The target was a CdiI immunity protein domain-containing protein from Streptomyces carminius, possibly a single domain of the full protein. Its binding site spanned helices and adjoining loops, mixing hydrophobic side chains with acidic and basic ones.

Target sequence: MSSWEVEVKFPRIKGFSWWVESDEYETLEEGLRAGMESEHPGGCRQELPLLAAEVQEALLLFPDPTELESSLRPVVPWASVSILRQILQLVNRHASEQH

Starting antibody Fv: VH: EVQLVQSGAEVKKPGASVKVSCKASGYLDDLGELYWVRQAPGQGLEWIGEIDTFDGRTNFNEKFKSRATLTVDTSTSTAYLELSSLRSEDTAVYYCARLLFRYYWGQGTLVTVSS VL: DIQMTQSPSSLSASVGDRVTITCKASQNIYSVLAWFQQKPGKAPKGLIRSADKLLSGVPSRFSGSGSGTDFTLTISSLQPEDFATYYCQQYLHAPYTFGQGTKVEIK

Predicted starting complex, target first:
């Protein structure tokens, strides 16, 4: 998959780079929460499910962790299976806690 | 703030094993991947491998794959590197590092292998 | 494995000099490159990620540029605390290899 195709298919993963690539936050949870809070009061219900759907699609499209990382990292330098799974977990936890 | 605190210096004989610990000040499973890197005296940095602190998945530099073991203990927030069949060429400072968000390095653990 | 080659291996410079260090990858790594500073007896310190993004707390006199295979670290006006060894690292494909280092010494 080309870098252009990654940008088109995963715009919310790419956009989340702003929170992840900032060294302002020490953990993924801190960065994700800051991103989720920036979407409040209305973005939580609309944007987080779409982010989660992109992450799920990326994990399904690239079941080999090495291939996932090498395909995404040109556009999403922090990409790893571990971090993408943690994003899903945190989005699900956030939805439970807020709702 | 995350701190990575490593175990103290070790002196080993050829053929022995060493186990270096790396304790995180926060929850280890929030760190993503943890790298292990070594530096022989007067030499550059060499990536040994990584461990996913969430699920324990590892990836190694092939040079070390047969002799290195990486583990995590989430209950103590501690990661471990074990290197077996030591040789004098394994004399180095061993670092754990987390290189995402803010970059953190442990202080290093000197392992000296001598007869 | 992706090989990372730094140039020069060492250099001598005076306070206030503009210093340029290059790093060449054996294949395209896009911008998936970091720069580190290391002083004797200390752990490395991150300077730059993603080829050109300055890490928090790093002085603005440090900058990075490049993409593909050719990368540059620049110190616009060398300070006494900048005498150290500098390493590049690619983190696109494991093993995540480092350059051999560039030692910056006082003239």
């Amino acid at each position: 998959m080309s870098s252009w195709e990654v940008e088109v298919k995963f715009p919310r993963i790419k956009g989340f780079s702003w929170w992840v690539e900032s060294d302002e936050y020490e953990t993924l949870e801190e960065g994700l929460r800051a991103g989720m809070e920036s979407e409040h009061p209305g973005g939580c219900r609309q944007e987080l499910p779409l982010l989660a759907a992109e992450v799920q699609e990326a994990l399904l499209l690239f079941p080999d962790p090495t291939e996932l990382e090498s395909s995404l990292r040109p556009v999403v330098p922090w990409a790893s299976v571990s971090i993408l799974r943690q994003i899903l977990q945190l989005v699900n936890r956030h939805a439970s806690e807020q709702h | 703030e995350v701190q990575l605190v490593q175990s103290g210096a070790e002196v080993k004989k050829p053929g022995a094993s060493v186990k270096v610990s790396c304790k995180a000040s926060g929850y280890l499973d929030d760190l993503g991947e943890l790298y292990w890197v070594r530096q022989a005296p007067g030499q550059g940095l060499e990536w040994i491998g990584e461990i996913d602190t969430f699920d324990g998945r590892t990836n190694f530099n092939e040079k070390f794959k047969s002799r290195a073991t990486l583990t995590v203990d989430t209950s103590t927030s501690t990661a471990y590197l074990e290197l077996s069949s030591l040789r004098s060429e394994d004399t180095a400072v061993y670092y754990c590092a987390r290189l995402l968000f803010r970059y953190y390095w442990g202080q290093g653990t000197l392992v000296t292998v001598s007869s | 494995d992706i090989q990372m080659t730094q140039s020069p291996s060492s250099l001598s410079a005076s306070v206030g000099d503009r210093v340029t260090i290059t790093c060449k990858a054996s294949q395209n790594i896009y911008s998936v490159l970091a720069w580190f500073q290391q002083k004797p007896g200390k752990a490395p310190k991150g300077l730059i990620r993603s080829a050109d993004k300055l890490l928090s707390g790093v002085p603005s006199r440090f900058s990075g540029s490049g993409s593909g295979t050719d990368f540059t670290l620049t110190i616009s006006s060398l300070q006494p605390e900048d005498f150290a060894t500098y390493y590049c690292q690619q983190y696109l494909h494991a093993p995540y290899t480092f350059g051999q280092g560039t030692k910056v010494e006082i003239k």

Numbering runs sequentially along each chain, with antibody residues marked heavy or light. All structures and binding effects were computed, and none was measured.

In the starting model, heavy L100 and F101 of CDR-H3 lay against a largely hydrophobic patch that included target V20, L28, W78 and I83. Salt bridges joined heavy R102 to target E26, heavy D55 to target R85, and light R49 to target E21. CDR-L1 and CDR-L3 covered target S70, R73 and P74. Each design was built on and compared with the parent sequence, meaning the best one found up to that point.

Given light Y30→V and S56→H, the first design was expected to fall short of the parent sequence in binding the target. Light Y30 had rested against target P74, while light S56 had touched target D23 and hydrogen-bonded to it through its own backbone. The variant could not be placed reliably, so neither substitution could be singled out.

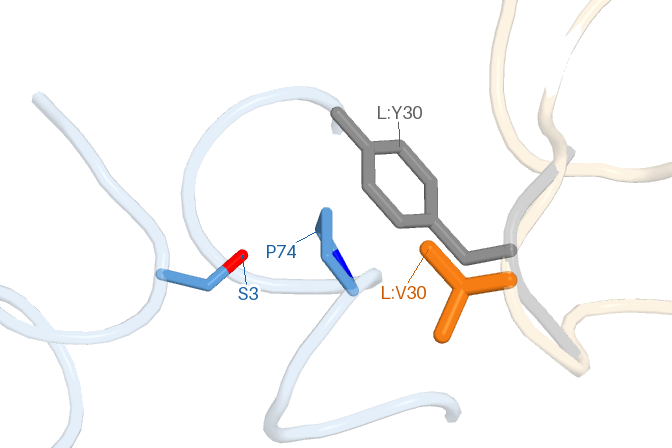
Light Y30→V beside target S3 and P74, with the old side chain in gray, the new one in orange and target residues in blue. In every panel, a dashed line is a polar contact in that particular model; the text counts only contacts that most of the models share.

Predicted affinity for the design with light Y30→S and Y91→A went down. Two aromatic rings were removed, one from beside target P74 and one from a residue whose backbone had bonded to target R73. Alanine can make the same backbone bond, but without a dependable model of the complex the cause remained open.

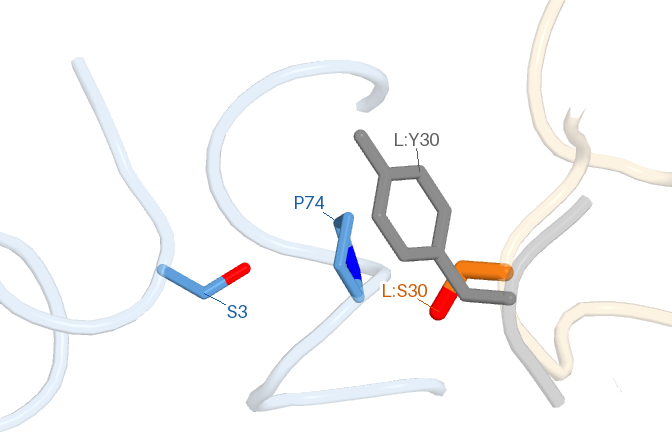
Light Y30→S, shown with target S3 and P74.

The design with heavy D30→T and light Y91→I, set against the parent sequence, was modelled as a roughly equivalent binder. Threonine removed a negative charge near target E29 but only grazed the surface, and isoleucine preserved the backbone bond to target R73. Any electrostatic relief may have been offset by heavy L100 losing contact with target I83. Neither substitution was kept.

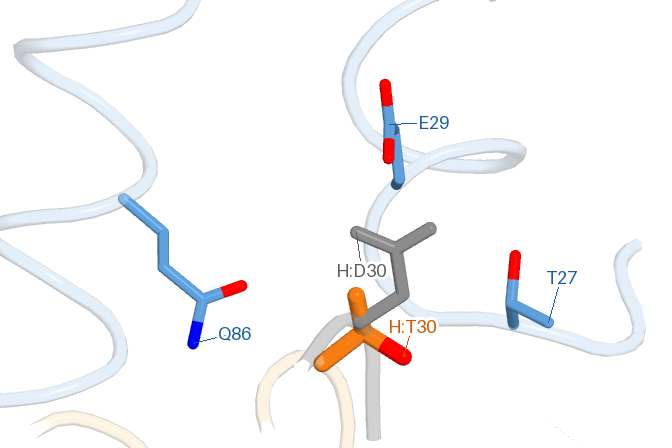
Heavy D30→T near target T27, E29 and Q86.

Heavy E33→R and F54→Y produced much looser predicted binding than the parent sequence. Heavy E33 had hydrogen-bonded to target S80 despite lying near the like charge of target E69, and heavy F54 had leaned on target Q86 and Q89. Charge reversal looked attractive on paper, but the longer arginine or the added hydroxyl may not have fitted. No trustworthy structure emerged to distinguish these possibilities.

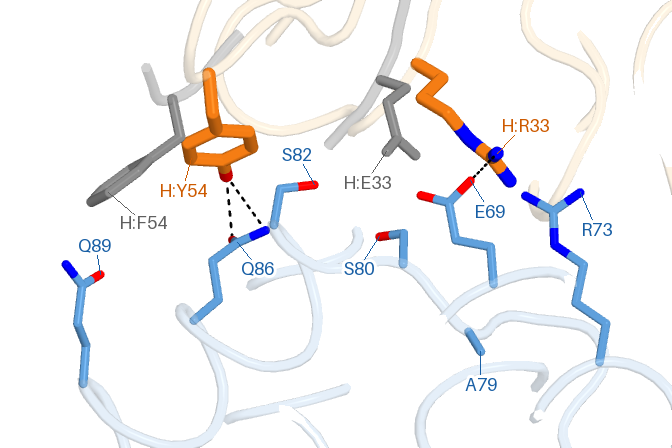
Heavy E33→R and F54→Y among target E69, R73, S80, S82, Q86 and Q89.

For heavy R57→V with light L92→S, the binding outlook was likely negative. Heavy R57 had only skimmed target E69 and S82, whereas light L92 had covered target S70 and P74. Loss of the leucine's nonpolar surface was a plausible cause, although the paired substitutions and an uncertain binding geometry left that unproven.

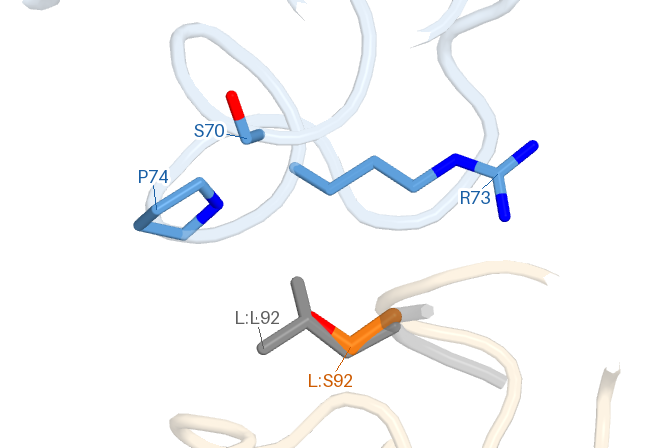
Light L92→S beside target S70, R73 and P74.

Given light R49→K and L92→D, the design was expected to bind far more weakly than the parent sequence. Light R49, a framework residue, had engaged target E21 through packing, a salt bridge and a hydrogen bond to its backbone. Lysine keeps the charge but lacks arginine's broad hydrogen-bonding group, and aspartate is a poor partner for the ring of target P74. Either could have contributed, and the variant had no well-defined placement to inspect.

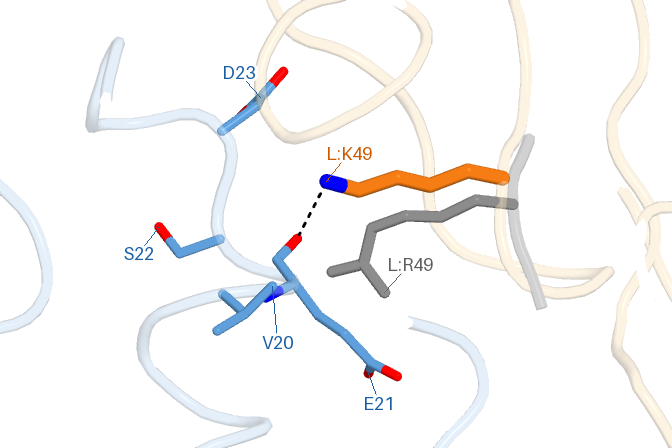
Light R49→K with target V20, E21, S22 and D23.

Predicted affinity for the design with heavy D30→E and R102→K went up. Heavy E30 no longer sat close to the like charge of target E29 and just brushed target Q86. Heavy K102 gave up the arginine's salt bridge to target E26 and its bond to the backbone of target D23. Elsewhere, target R85 gained a salt bridge with heavy D52 and contact with heavy F54, so the benefit may have come from reduced repulsion and a resettled interface. Both substitutions entered the parent sequence.

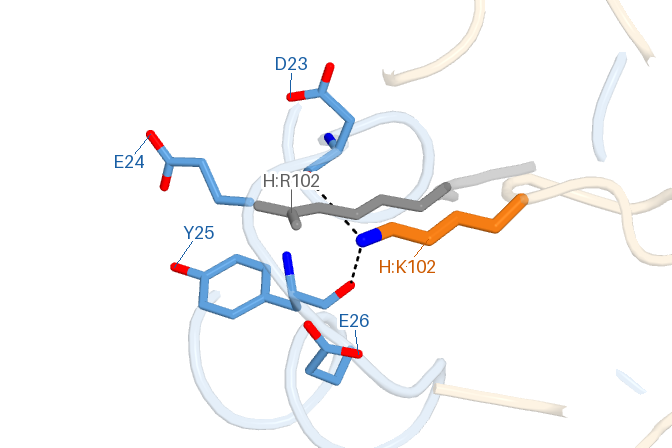
Heavy R102→K alongside target D23, E24, Y25 and E26.

The heavy F101→Y design, set against this parent sequence, was a stronger predicted binder. Phenylalanine had touched target V20 and L28, while tyrosine reached target V20, W78 and I83, and neighbouring heavy L100 regained target W78. The hydroxyl made no identified hydrogen bond, which suggested better seating on the hydrophobic patch, even though heavy D52 and F54 released target R85. The substitution was carried forward.

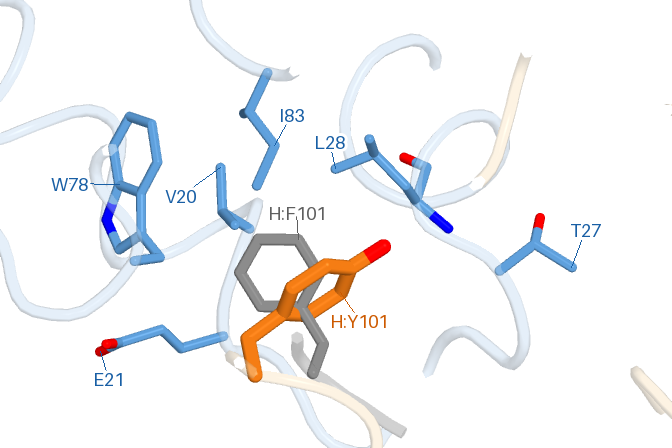
Heavy F101→Y among target V20, L28, W78 and I83.

Heavy Y101→G with light L92→Y produced about the same computed binding as the parent sequence. Glycine left only faint contact with the hydrophobic patch, while light Y92 covered target S70 and P74 as leucine had. New contacts from heavy V2, E30 and E33 may have compensated, but the contacts did not fully explain why losing a whole ring was tolerated. The pair was set aside.

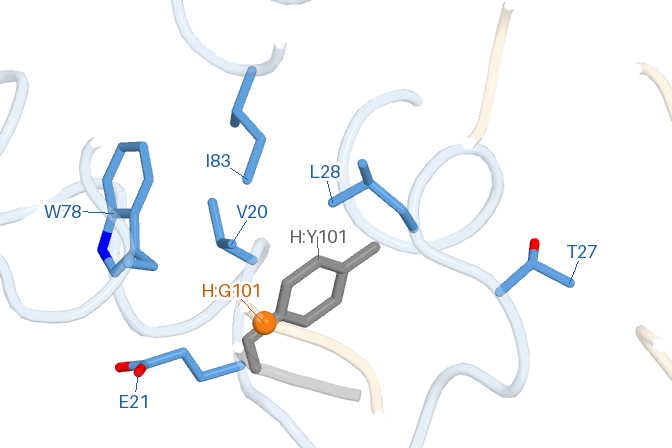
Heavy Y101→G, shown with target V20, E21, L28, W78 and I83.

For heavy L100→I and Y101→L, the binding outlook was likely neutral. Heavy position 100 moved its contact from target W78 to I83, and heavy L101 met target V20, E21 and I83. Heavy D52 and F54 also returned to target R85. Aliphatic side chains therefore seemed able to serve this patch, but the parent sequence stayed unchanged.

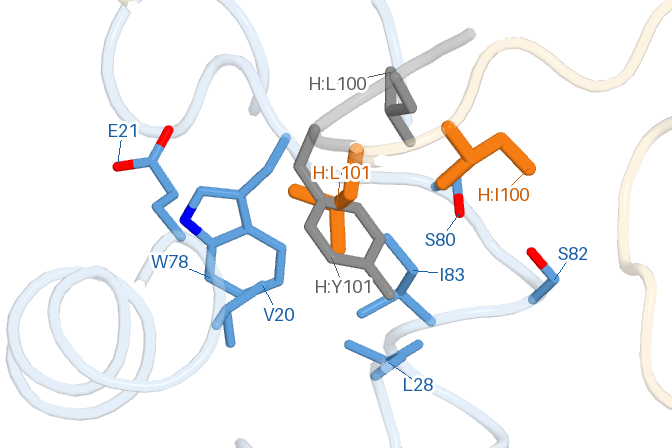
Heavy L100→I and Y101→L near target V20, E21, W78 and I83.

Given light A94→S, the design was expected to roughly equal the parent sequence. Neither side chain touched the target consistently, so the added hydroxyl probably had no partner there. A contact gained between light S56 and target D23 made no evident difference, and alanine was retained.

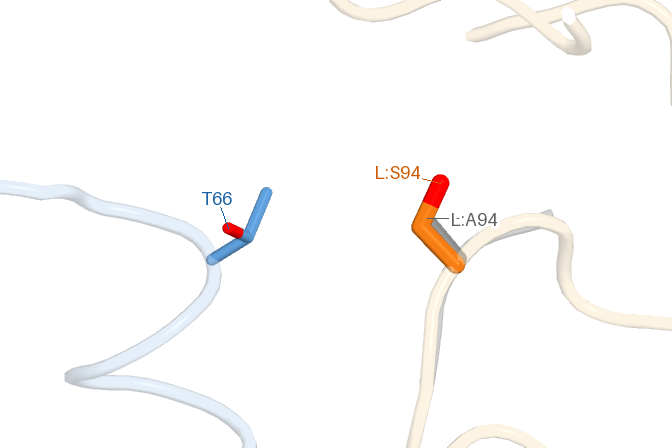
Light A94→S, shown with target T66.

Predicted affinity for the light Y30→A design stayed about the same. Alanine still reached target P74, although light R49 lost its bond to the backbone of target E21. The substitution was not adopted, but it suggested that the ring was dispensable in this background, and that its removal alone was a poor explanation for the first two designs.

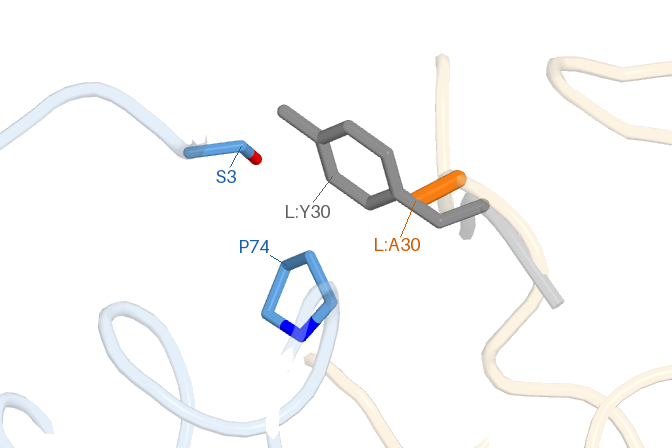
Light Y30→A near target S3 and P74.

The design with heavy D55→Q and light L92→H was modelled as a binder comparable to the parent sequence. Glutamine replaced the salt bridge to target R85 with a hydrogen bond and packing. Histidine maintained contact with target S70 and P74 and added a bond to the backbone of the former. These appeared to be even trades overall, and neither was kept.

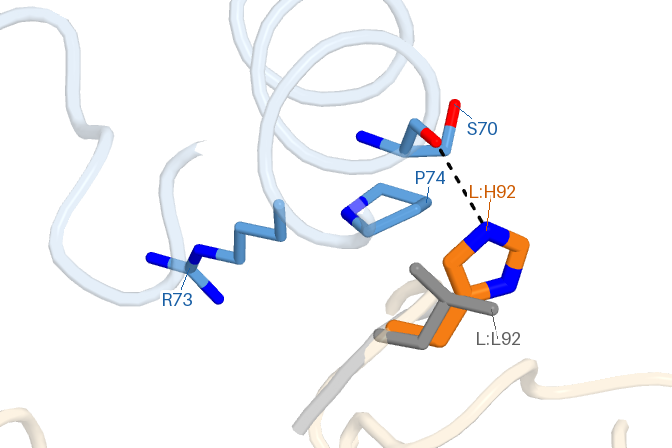
Light L92→H with target S70, R73 and P74.

Heavy R57→Y and Y101→L, compared with the parent sequence, produced tighter predicted binding. Heavy Y57 kept the arginine's contact with target P65 and added hydrogen bonds to target D64 and T66, while heavy L101 settled against target V20, L28 and I83. The antibody shifted, with heavy D52 replacing heavy D55 as the partner of target R85 and heavy E33 switching from target S80 to S82. The leucine had earlier belonged to a neutral pair, which hinted at a role for heavy Y57 without isolating it. Both substitutions were carried forward.

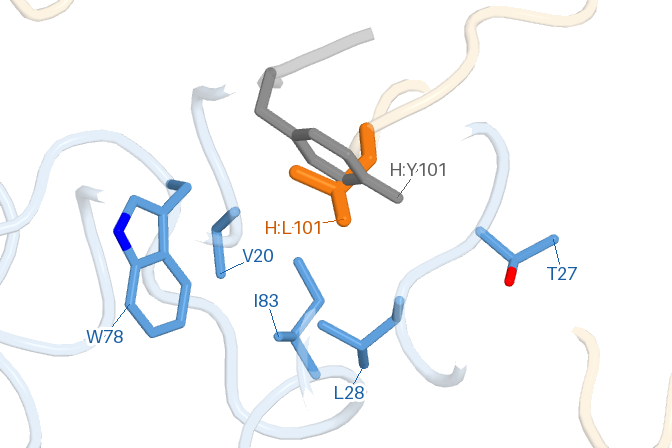
Heavy Y101→L among target V20, T27, L28, W78 and I83.

For heavy Y57→F, the binding outlook was likely neutral. Removing the hydroxyl erased the hydrogen bonds to target D64 and T66, yet the ring lay against target P65 and T66. Aromatic packing thus appeared to matter more than those bonds, perhaps because surface polar groups can bond to water instead. Tyrosine remained in the parent sequence.

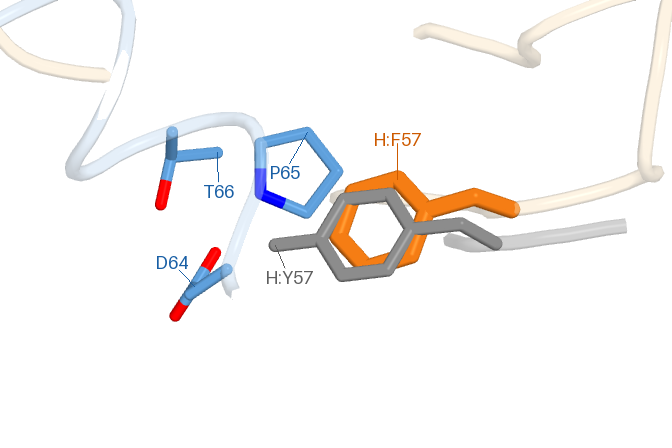
Heavy Y57→F beside target D64, P65 and T66.

Given heavy E30→D and light H93→R, the design was expected to bind about as well as the parent sequence. Heavy E30 had no stable partner, whereas aspartate formed a salt bridge with target R85. Light R93, like the histidine, only grazed target S70. The new bridge may have added little because heavy D52 already paired with the same arginine, and the design was not taken further.

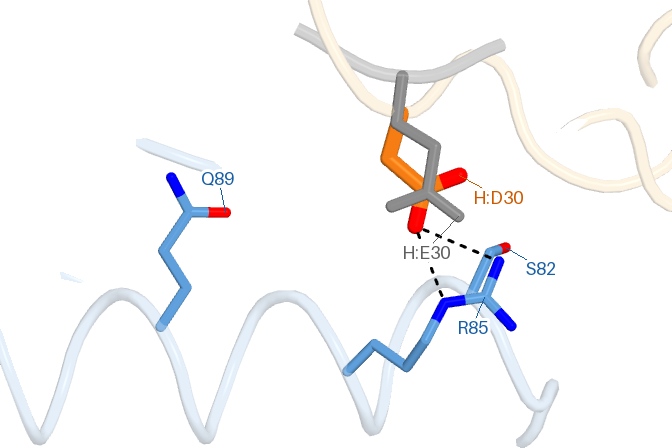
Heavy E30→D near target S82, R85 and Q89.

Predicted affinity for the design with light Y30→D and R49→K went down. Light D30 still touched target P74, but light K49 lost the salt bridge to target E21, and light K53 also lost contact with that glutamate. Contacts gained by the heavy chain evidently did not compensate. A weakened hold on target E21 would fit both designs containing light K49, although a cost from the new aspartate could not be excluded.

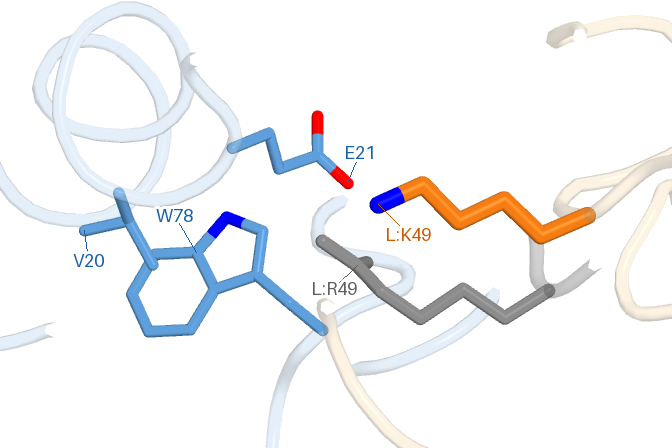
Light R49→K beside target V20, E21 and W78.

The light K53→N design, set against the parent sequence, was predicted to be a similar binder. Asparagine hydrogen-bonded to target E21 where lysine had rested against it, while heavy K102 exchanged a hydrogen bond for packing at target E26. The exchanges apparently balanced, and light K53 was retained.

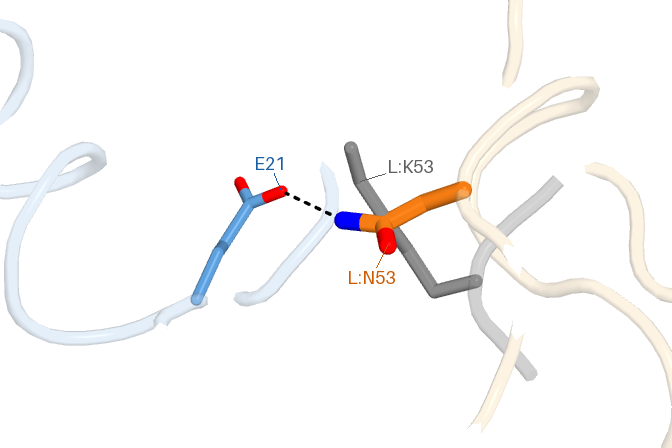
Light K53→N, shown with target E21.

The best design overall carried heavy D30→E, R57→Y, F101→L and R102→K, with the light chain unchanged. It was predicted to bind far better than the starting antibody, and its interface was modelled with confidence.

Final sequence: VH: EVQLVQSGAEVKKPGASVKVSCKASGYLDELGELYWVRQAPGQGLEWIGEIDTFDGYTNFNEKFKSRATLTVDTSTSTAYLELSSLRSEDTAVYYCARLLLKYYWGQGTLVTVSS VL: DIQMTQSPSSLSASVGDRVTITCKASQNIYSVLAWFQQKPGKAPKGLIRSADKLLSGVPSRFSGSGSGTDFTLTISSLQPEDFATYYCQQYLHAPYTFGQGTKVEIK

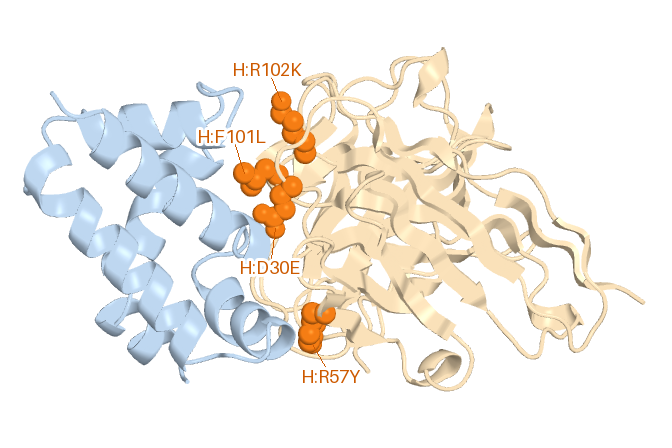
The whole final complex, with the target in pale blue, the antibody in pale orange and side chains that differ from the start as orange spheres.

Taken together, the predictions favored a substantial hydrophobic side chain at heavy 101, facing the patch around target V20 and I83. Tyrosine outperformed phenylalanine and leucine also served, although glycine was tolerated in one pairing. They favored an aromatic ring at heavy 57 over target P65, with the hydroxyl optional. Heavy E30 and K102 were favored as a pair, though aspartate was later acceptable at heavy 30. Supporting these positions, heavy D52 and F54 supplied an acid and a ring for target R85, and heavy E33 hydrogen-bonded around target S82.

On the light chain, the predictions favored keeping arginine at position 49 for target E21, the backbone bond from position 91 to target R73, and a bulky residue such as leucine, tyrosine or histidine at position 92 over target S70 and P74. Single substitutions at light 30, 53 and 94 made little difference. The main choices to avoid, all seen only in paired substitutions, were lysine at light 49, serine or aspartate at light 92, alanine at light 91, histidine at light 56, and heavy E33→R with F54→Y. An extra hydrogen bond or salt bridge did not reliably improve predicted binding, and well-fitted packing appeared to be the better guide.